# An antibody Fv against an Activator of Hsp90 ATPase 1 family protein

The starting design is an antibody Fv that sits across a helix and the C-terminal loop of its target, an Activator of Hsp90 ATPase 1 family protein. All structures here are computed, so read every binding effect as a prediction, not a measurement.

Target: MAQEPVFQYTHVEAGLVENVVLRPTESSETYPSGWKYTLHLGTLEDLTLVRFDNAHEDTKGHEHHTAAGDVDDVTFPGMEELLVDFWASADEYWEAVGGDPPRPY

Starting design: VH: EVQLVQSGAEVKKPGESLKISCKGSGYDFTSSFIGWVRQMPGKGLEWMGYILPGSSRTRYSEKFKVQVTISADKSISTAYLQWSSLKASDTAMYYCARQPGPLSDIPAYDVWGQGTLVTVSS VL: DIVMTQTPLSLSVTPGQPASISCRSSQSVTNEVYGKGLHWYLQKPGQSPQLLIYEASNRFSGVPDRFSGSGSGTDFTLKISRVEAEDVGVYYCMQNLRSPHTFGQGTKVEIK

The predicted pose of the binder on its target:
Amino acid sequence: MAQEPVFQYTHVEAGLVENVVLRPTESSETYPSGWKYTLHLGTLEDLTLVRFDNAHEDTKGHEHHTAAGDVDDVTFPGMEELLVDFWASADEYWEAVGGDPPRPY
Amino acid sequence: EVQLVQSGAEVKKPGESLKISCKGSGYDFTSSFIGWVRQMPGKGLEWMGYILPGSSRTRYSEKFKVQVTISADKSISTAYLQWSSLKASDTAMYYCARQPGPLSDIPAYDVWGQGTLVTVSS
Amino acid sequence: DIVMTQTPLSLSVTPGQPASISCRSSQSVTNEVYGKGLHWYLQKPGQSPQLLIYEASNRFSGVPDRFSGSGSGTDFTLKISRVEAEDVGVYYCMQNLRSPHTFGQGTKVEIK
């Protein structure tokens, strides 16, 4: 059973959109990690700059999408670790546009 | 019981290197941050930076960014604070502290080590 | 950097009387997504800091109910309803909403 997100936000600034959704789940066959998540940074014109998701974890695992269009399967380091890694990657783009999203971590 | 145990007091001379340690136990070491906090004699608390041991990702206060290195060895649940060349102005008490990750109910430094006194004098 | 300013810096209190400590930040430490990134610590003489209050108003486990916190945005207050001898030490507010994390200067509380 997919649950309500325990953590979600959208931050829009300087032409970029950062969207984070984290849902715990008990559907272990579909989501062996125990999570259904999307971590996304893109432009207002729908260009993906950094994305991590596991929409099809049982068949495709944990996907990492880059600005170059690559789709990589990555090892899941844990939900909190992945979130922090996403923020670090996204911050390179935020710095380039002079944005300042909240980062308690 | 969650504990952070730091290495013992150090007496050093200017120019010497030093690596102090902070060993965590009683929790998943890789999923929480270890922060380092300096307290100069008679002064307040200063955040130096942190590490997330699971990924080795660090952040530093700009004041300390080139002066120290924060690292961890997750196989022995230990974080480190390291100087390549100590100065007399590095004389201080150094604390490590655990901050649970962003998904925890308590997003604050909740467990502290006992401190490591570093004295640097000629 | 977010500057955290505490007032007063020193406080001398008769046992059983109330005490109040103010913390003001140079910019908001409250966020709709992350909540209140403002925390209070006590450092008793010769000891490590200990967490008292997290997210402005939540008492940490084992902290007596005579301690309370309030505030939002840039203005926060720690109150001790009846100061006891064991409450002696230096109180710090701290923000972790933004990097670098920053502490206030500390408020030394003494018994007179």

Numbering is sequential along each chain. The heavy chain covers the target helix from Met79 to Asp91, while the light chain meets target Phe7, Tyr9 and the loop from Asp100 to Pro104. Target Tyr105 rests among heavy Phe33, Tyr50, Gln99 and Pro102. Each mutant is built on, and compared with, the best design so far, called the reference.

## The heavy chain along the helix

The heavy p.Ser31Tyr/p.Ser55Asn/p.Arg57Ser mutant's predicted affinity sinks below the reference. Both original serines only graze the helix, whereas heavy Arg57 lies against target Val84 and Ala88 and forms a salt bridge with Asp85. Losing that long side chain is a plausible cost, but the mutant has no reliable pose and the swaps cannot be separated.

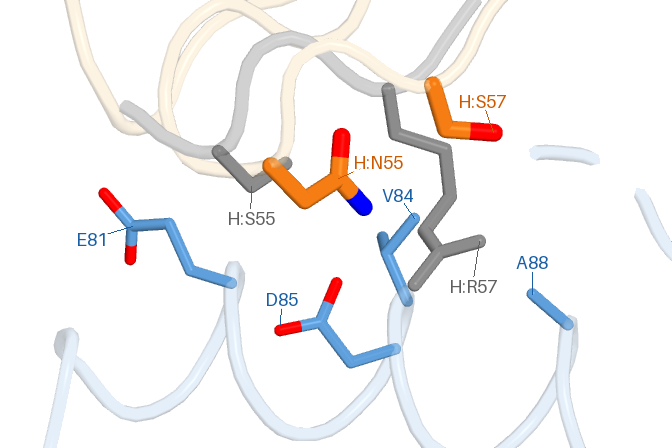
Heavy p.Arg57Ser/p.Ser55Asn laid onto the reference pose near target Glu81, Val84, Asp85 and Ala88, with old side chains gray, new ones orange and target residues blue. Only one of the repeated predictions is pictured each time, with dashes for its possible hydrogen bonds; the text counts only contacts that most of the models share.

Modeling suggests that, with heavy p.Arg57Met/p.Gly101Tyr/p.Pro102Met, the binder loses affinity. Methionine cannot keep the arginine's salt bridge, tyrosine adds bulk where glycine skims target Glu80 and Tyr105, and the proline that fits against target Glu80, Trp87 and Tyr105 is gone. Any of these could matter, as the new contacts are uncertain.

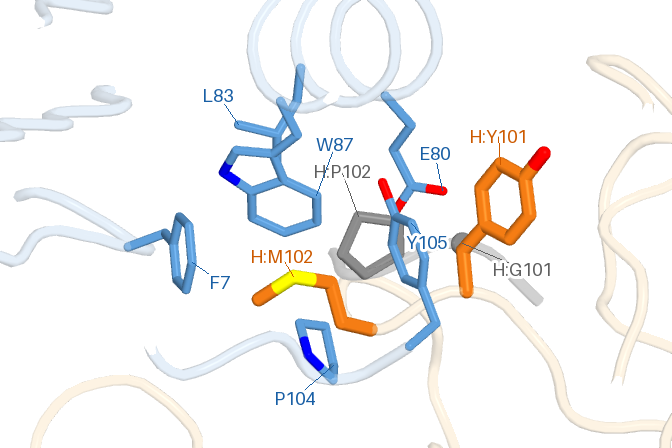
Heavy p.Pro102Met/p.Gly101Tyr beside target Glu80, Leu83, Trp87 and Tyr105.

Should heavy p.Phe33Glu be adopted, the target is expected to be held more weakly. The phenylalanine in CDR-H1 touches both target Val84 and Tyr105. No dependable pose emerges for glutamate, but a charge probably suits this largely nonpolar spot poorly, especially beside an acidic helix.

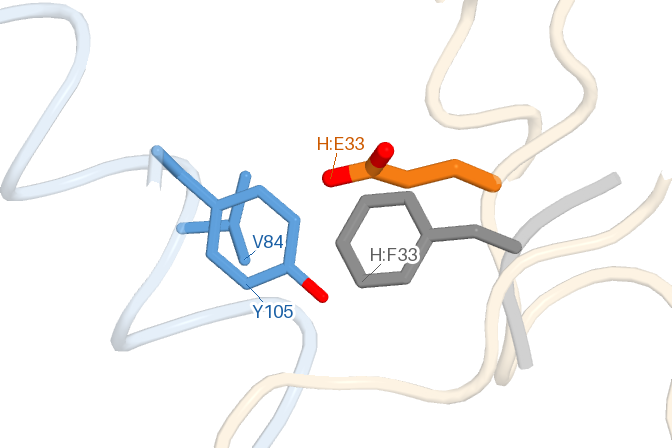
Heavy p.Phe33Glu with target Val84 and Tyr105.

## The C-terminal loop and the CDR-H3 pocket

The light p.Asn31Asp mutant's predicted affinity rises above the reference, and the swap is carried forward. Asparagine in CDR-L1 only brushes target Pro102, while aspartate settles against it. Light Leu97 gains a backbone hydrogen bond with target Arg103, though heavy Leu103 leaves target Phe7 and light Tyr34 leaves target Trp87. The benefit may come from better seating of the loop.

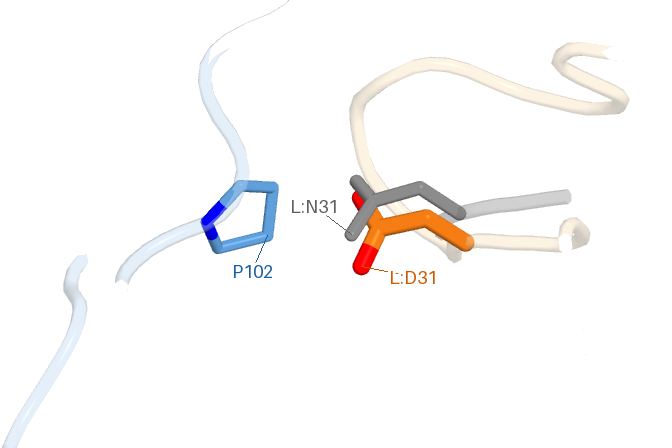
Light p.Asn31Asp next to target Pro102.

Modeling suggests that heavy p.Leu103Asn with light p.Leu97Pro/p.Arg98Tyr costs a great deal of affinity. In the reference, heavy Leu103 nestles among target Leu22, Trp35, Met79 and Glu80, light Leu97 bonds to the target backbone, and light Arg98 pairs with target Asp100. The mutant cannot be placed with confidence. Polarity in a greasy pocket, proline's missing backbone NH and the lost charge are all possible causes.

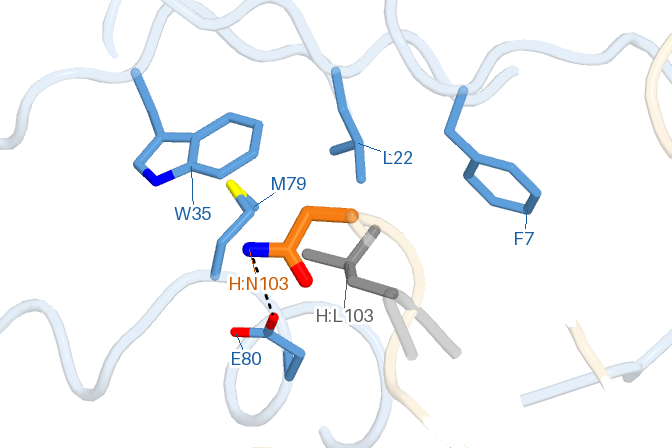
Heavy p.Leu103Asn among target Phe7, Leu22, Trp35, Met79 and Glu80.

With heavy p.Pro102Ile, the target is expected to be held about equally tightly, so proline stays. Isoleucine keeps target Leu83 and Tyr105, trades Trp87 for Phe7 and Pro104, and hydrogen-bonds through its backbone to target Glu80. Losses elsewhere, including the salt bridge from heavy Arg59 to target Asp91, may offset the gains.

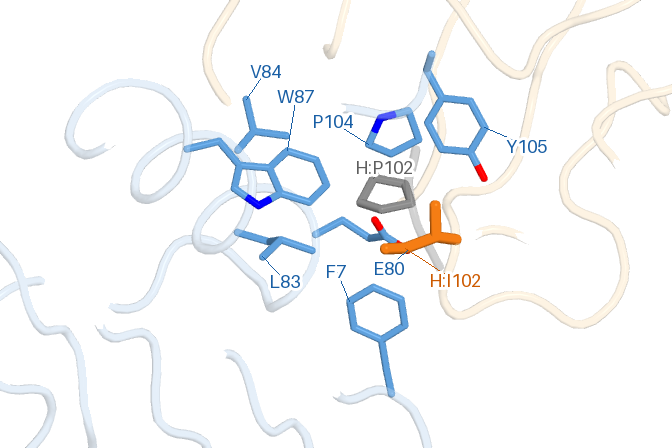
Heavy p.Pro102Ile with target Phe7, Glu80, Leu83, Trp87, Pro104 and Tyr105.

The heavy p.Leu103Arg mutant's computed affinity falls below the reference. Here only the leucine facing target Leu22, Trp35 and Met79 changes. Arginine's placement is unresolved, but the pocket seems to prefer a nonpolar occupant, even with target Glu80 close by.

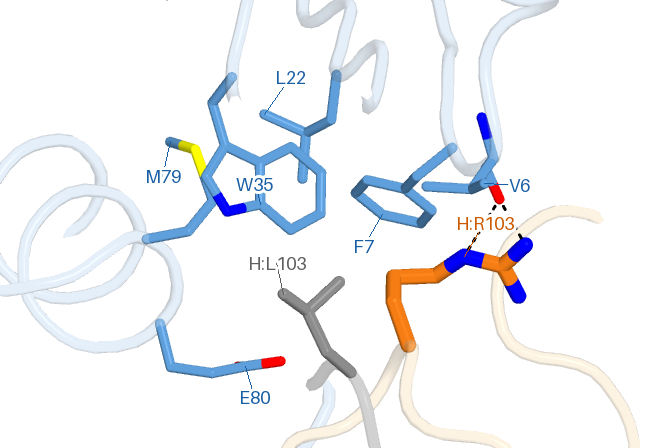
Heavy p.Leu103Arg among target Leu22, Trp35, Met79 and Glu80.

## CDR-H2 and the light-chain loops

Modeling suggests that, with heavy p.Leu52Phe, the binder gains affinity, and this mutant becomes the reference. Leucine at this stage rests on target Val84 alone, while phenylalanine also reaches Glu81, probably covering more of the helix with its broad ring. Elsewhere, heavy Leu103 picks up target Leu83, and heavy Phe33 loses target Val84.

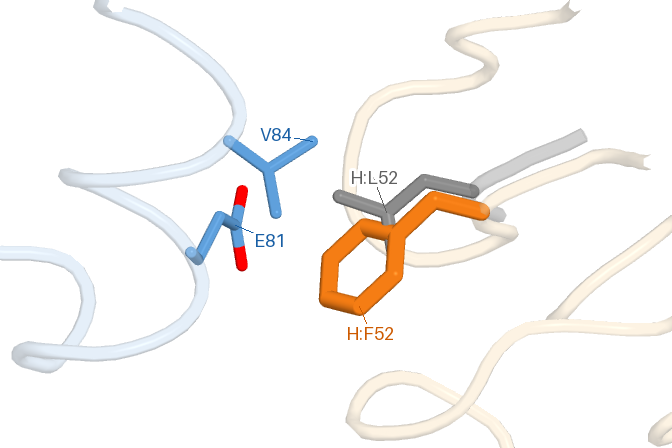
Heavy p.Leu52Phe against target Glu81 and Val84.

Should heavy p.Tyr50Gly/p.Gly54Arg and light p.Tyr34Ala be adopted, a weaker hold is predicted. Heavy Tyr50 lies against target Tyr105 and hydrogen-bonds to its backbone, but glycine makes no lasting contact. Light Tyr34 spans target Phe7, Arg103, Pro104 and Tyr105, while alanine scarcely reaches Phe7. Heavy Arg54 adds a salt bridge to target Asp85, apparently too little to make up for the missing rings.

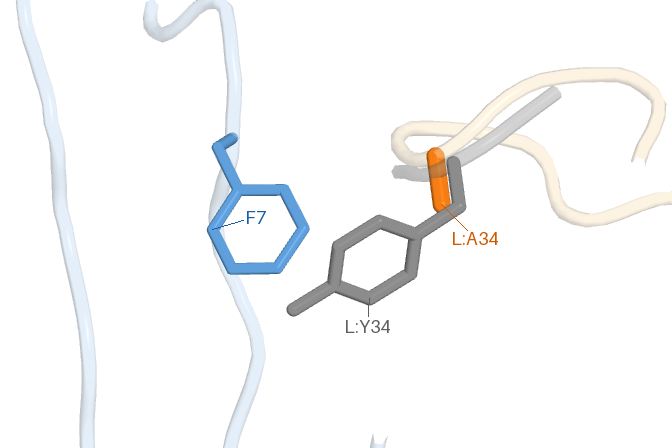
Light p.Tyr34Ala near target Phe7, with the old binder laid onto the new pose.

The light p.Arg98Leu mutant's predicted affinity stays about level with the reference, which keeps arginine. Leucine gives up the salt bridge and hydrogen bond to target Asp100 but still leans on target Pro102. Either that charge pair adds little, or rearranged CDR-H2 contacts compensate.

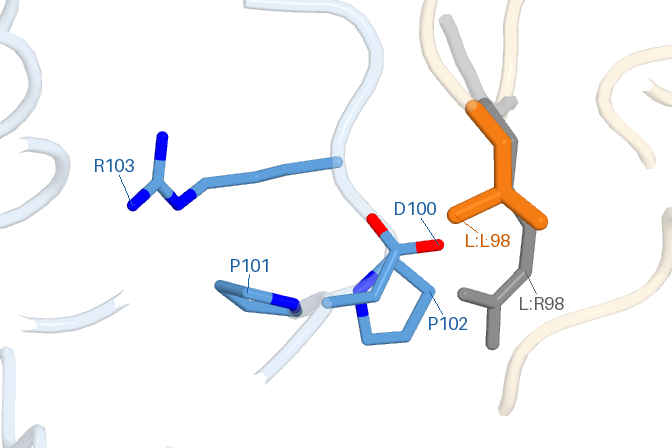
Light p.Arg98Leu beside target Asp100, Pro101, Pro102 and Arg103.

Modeling suggests that, with heavy p.Tyr50Phe/p.Gly101Asp and light p.Tyr34Leu, affinity drops sharply. Phenylalanine lacks the hydroxyl for bonding to the backbone of target Tyr105, aspartate brings a like charge near target Glu80, and leucine offers the target loop less surface than tyrosine. Without a trustworthy pose, none can be singled out.

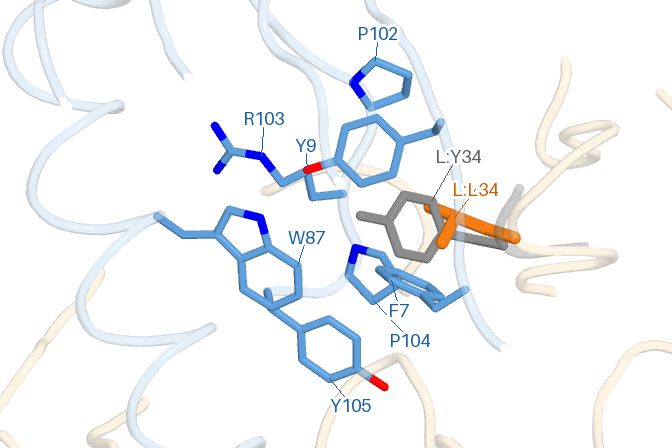
Light p.Tyr34Leu laid onto the reference pose near target Phe7, Trp87, Arg103, Pro104 and Tyr105.

## Where the helix meets the loop

With heavy p.Ser55Asp/p.Arg57Tyr, the target is expected to be held more tightly, and both swaps enter the reference. Before the change, heavy Arg57 pairs with target Asp91 but sits near the positive target Arg103. Tyrosine hydrogen-bonds to both and lies along target Val84, Trp87 and Ala88, plausibly replacing repulsion with a closer fit. Heavy Asp55 bonds to the backbone of target Asp85, which serine only grazes, though this puts two acids close together.

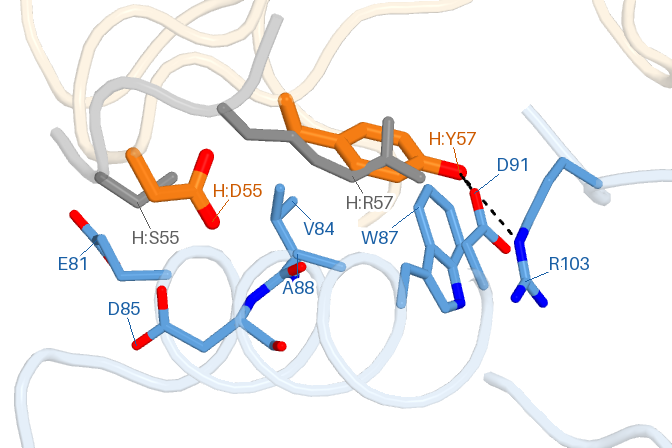
Heavy p.Arg57Tyr/p.Ser55Asp with target Val84, Asp85, Trp87, Ala88, Asp91 and Arg103.

The heavy p.Tyr57Arg mutant's predicted affinity sinks far below the reference. Restoring arginine removes the ring and the hydroxyl that link target Asp91 and Arg103, and leaves no convincing pose. This isolates tyrosine as important, at least alongside heavy Asp55, and argues that the aspartate alone does not explain the preceding gain.

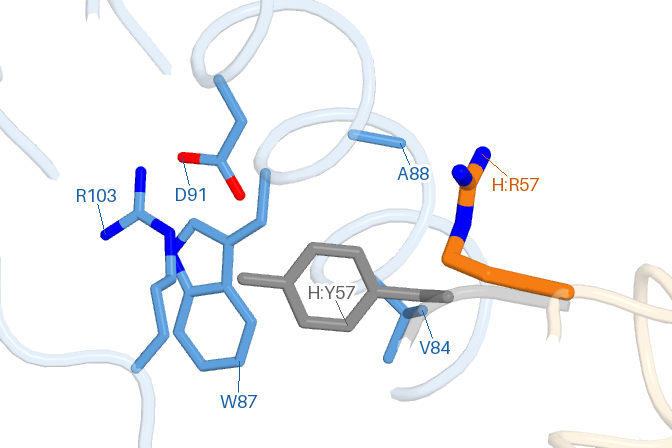
Heavy p.Tyr57Arg facing target Val84, Trp87, Ala88, Asp91 and Arg103.

Modeling suggests that, with heavy p.Tyr57Trp/p.Pro100Tyr, the binder suffers a large loss of affinity. Tryptophan is bulkier than heavy Tyr57 and lacks its hydroxyl. Heavy Pro100 bonds through its backbone to target Tyr105 and may help shape CDR-H3. The new geometry is uncertain, and either swap could be responsible.

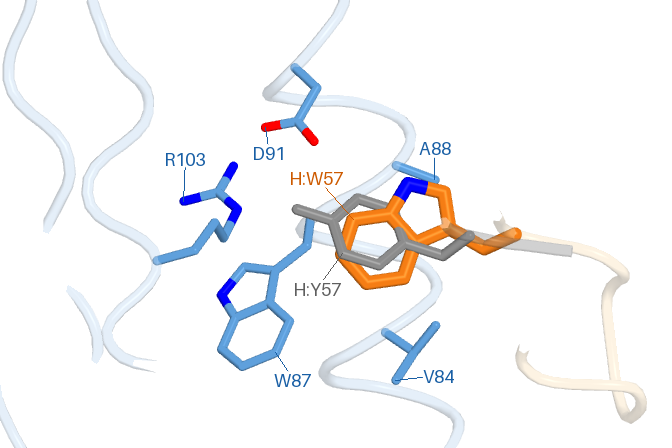
Heavy p.Tyr57Trp near target Val84, Trp87, Ala88, Asp91 and Arg103.

Should heavy p.Asp55Ser and light p.Tyr34Trp/p.Gly37Gln be adopted, a tighter hold is predicted, and all are kept. Light Tyr34 touches target Phe7 and Pro104 in the reference; tryptophan adds target Trp87, Arg103 and Tyr105 and hydrogen-bonds to the backbone of target Pro102. Light Gln37 reaches target Pro104, where glycine has no stable contact, and heavy Ser55 removes the like charge beside target Asp85. The pose shifts, and heavy Tyr57 loses its bond to target Arg103. No single swap can take the credit.

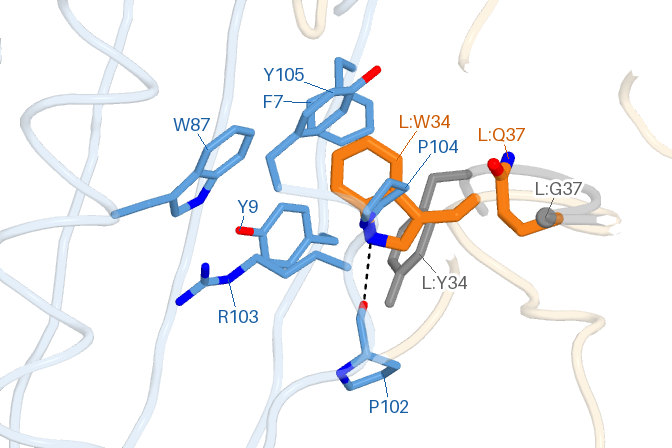
Light p.Tyr34Trp/p.Gly37Gln with target Phe7, Trp87 and Pro102 through Tyr105, the old binder laid onto the new pose.

## The whole interface

The best design of the series carries heavy p.Leu52Phe/p.Arg57Tyr and light p.Asn31Asp/p.Tyr34Trp/p.Gly37Gln. It is predicted to bind far better than the start, and its interface is modeled with confidence.

Final design: VH: EVQLVQSGAEVKKPGESLKISCKGSGYDFTSSFIGWVRQMPGKGLEWMGYIFPGSSYTRYSEKFKVQVTISADKSISTAYLQWSSLKASDTAMYYCARQPGPLSDIPAYDVWGQGTLVTVSS VL: DIVMTQTPLSLSVTPGQPASISCRSSQSVTDEVWGKQLHWYLQKPGQSPQLLIYEASNRFSGVPDRFSGSGSGTDFTLKISRVEAEDVGVYYCMQNLRSPHTFGQGTKVEIK

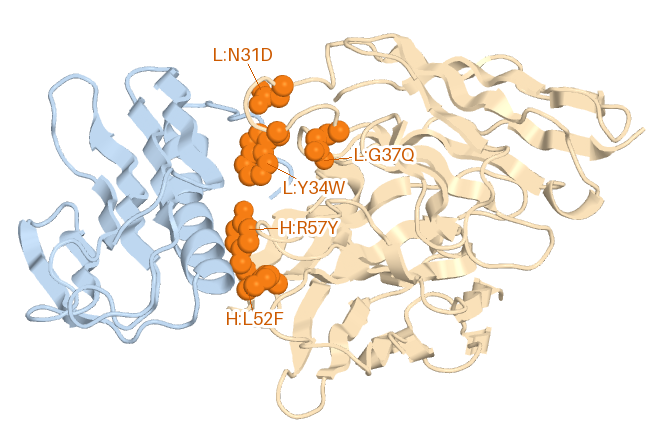
The final complex, with the target pale blue, the binder pale orange and side chains that differ from the start as orange spheres.

The predictions favor aromatic side chains along the target helix: phenylalanine at heavy 33 and 52 around target Val84, and tyrosine at heavy 57 bonding to target Asp91. They favor a nonpolar leucine at heavy 103 and aspartate at light 31. On evidence from combined swaps, they also favor heavy Tyr50 against target Tyr105, and light Trp34 with Gln37 against the C-terminal loop. Heavy 102 tolerates isoleucine, and light 98 tolerates leucine.

The models argue against glutamate at heavy 33, arginine at heavy 103 and a return to arginine at heavy 57. Combinations that trim heavy 50 and light 34, or enlarge heavy 100 or 101, also fare poorly. Although the target surface is acidic, the predictions lean toward close nonpolar packing and well-placed hydrogen bonds over added positive charge.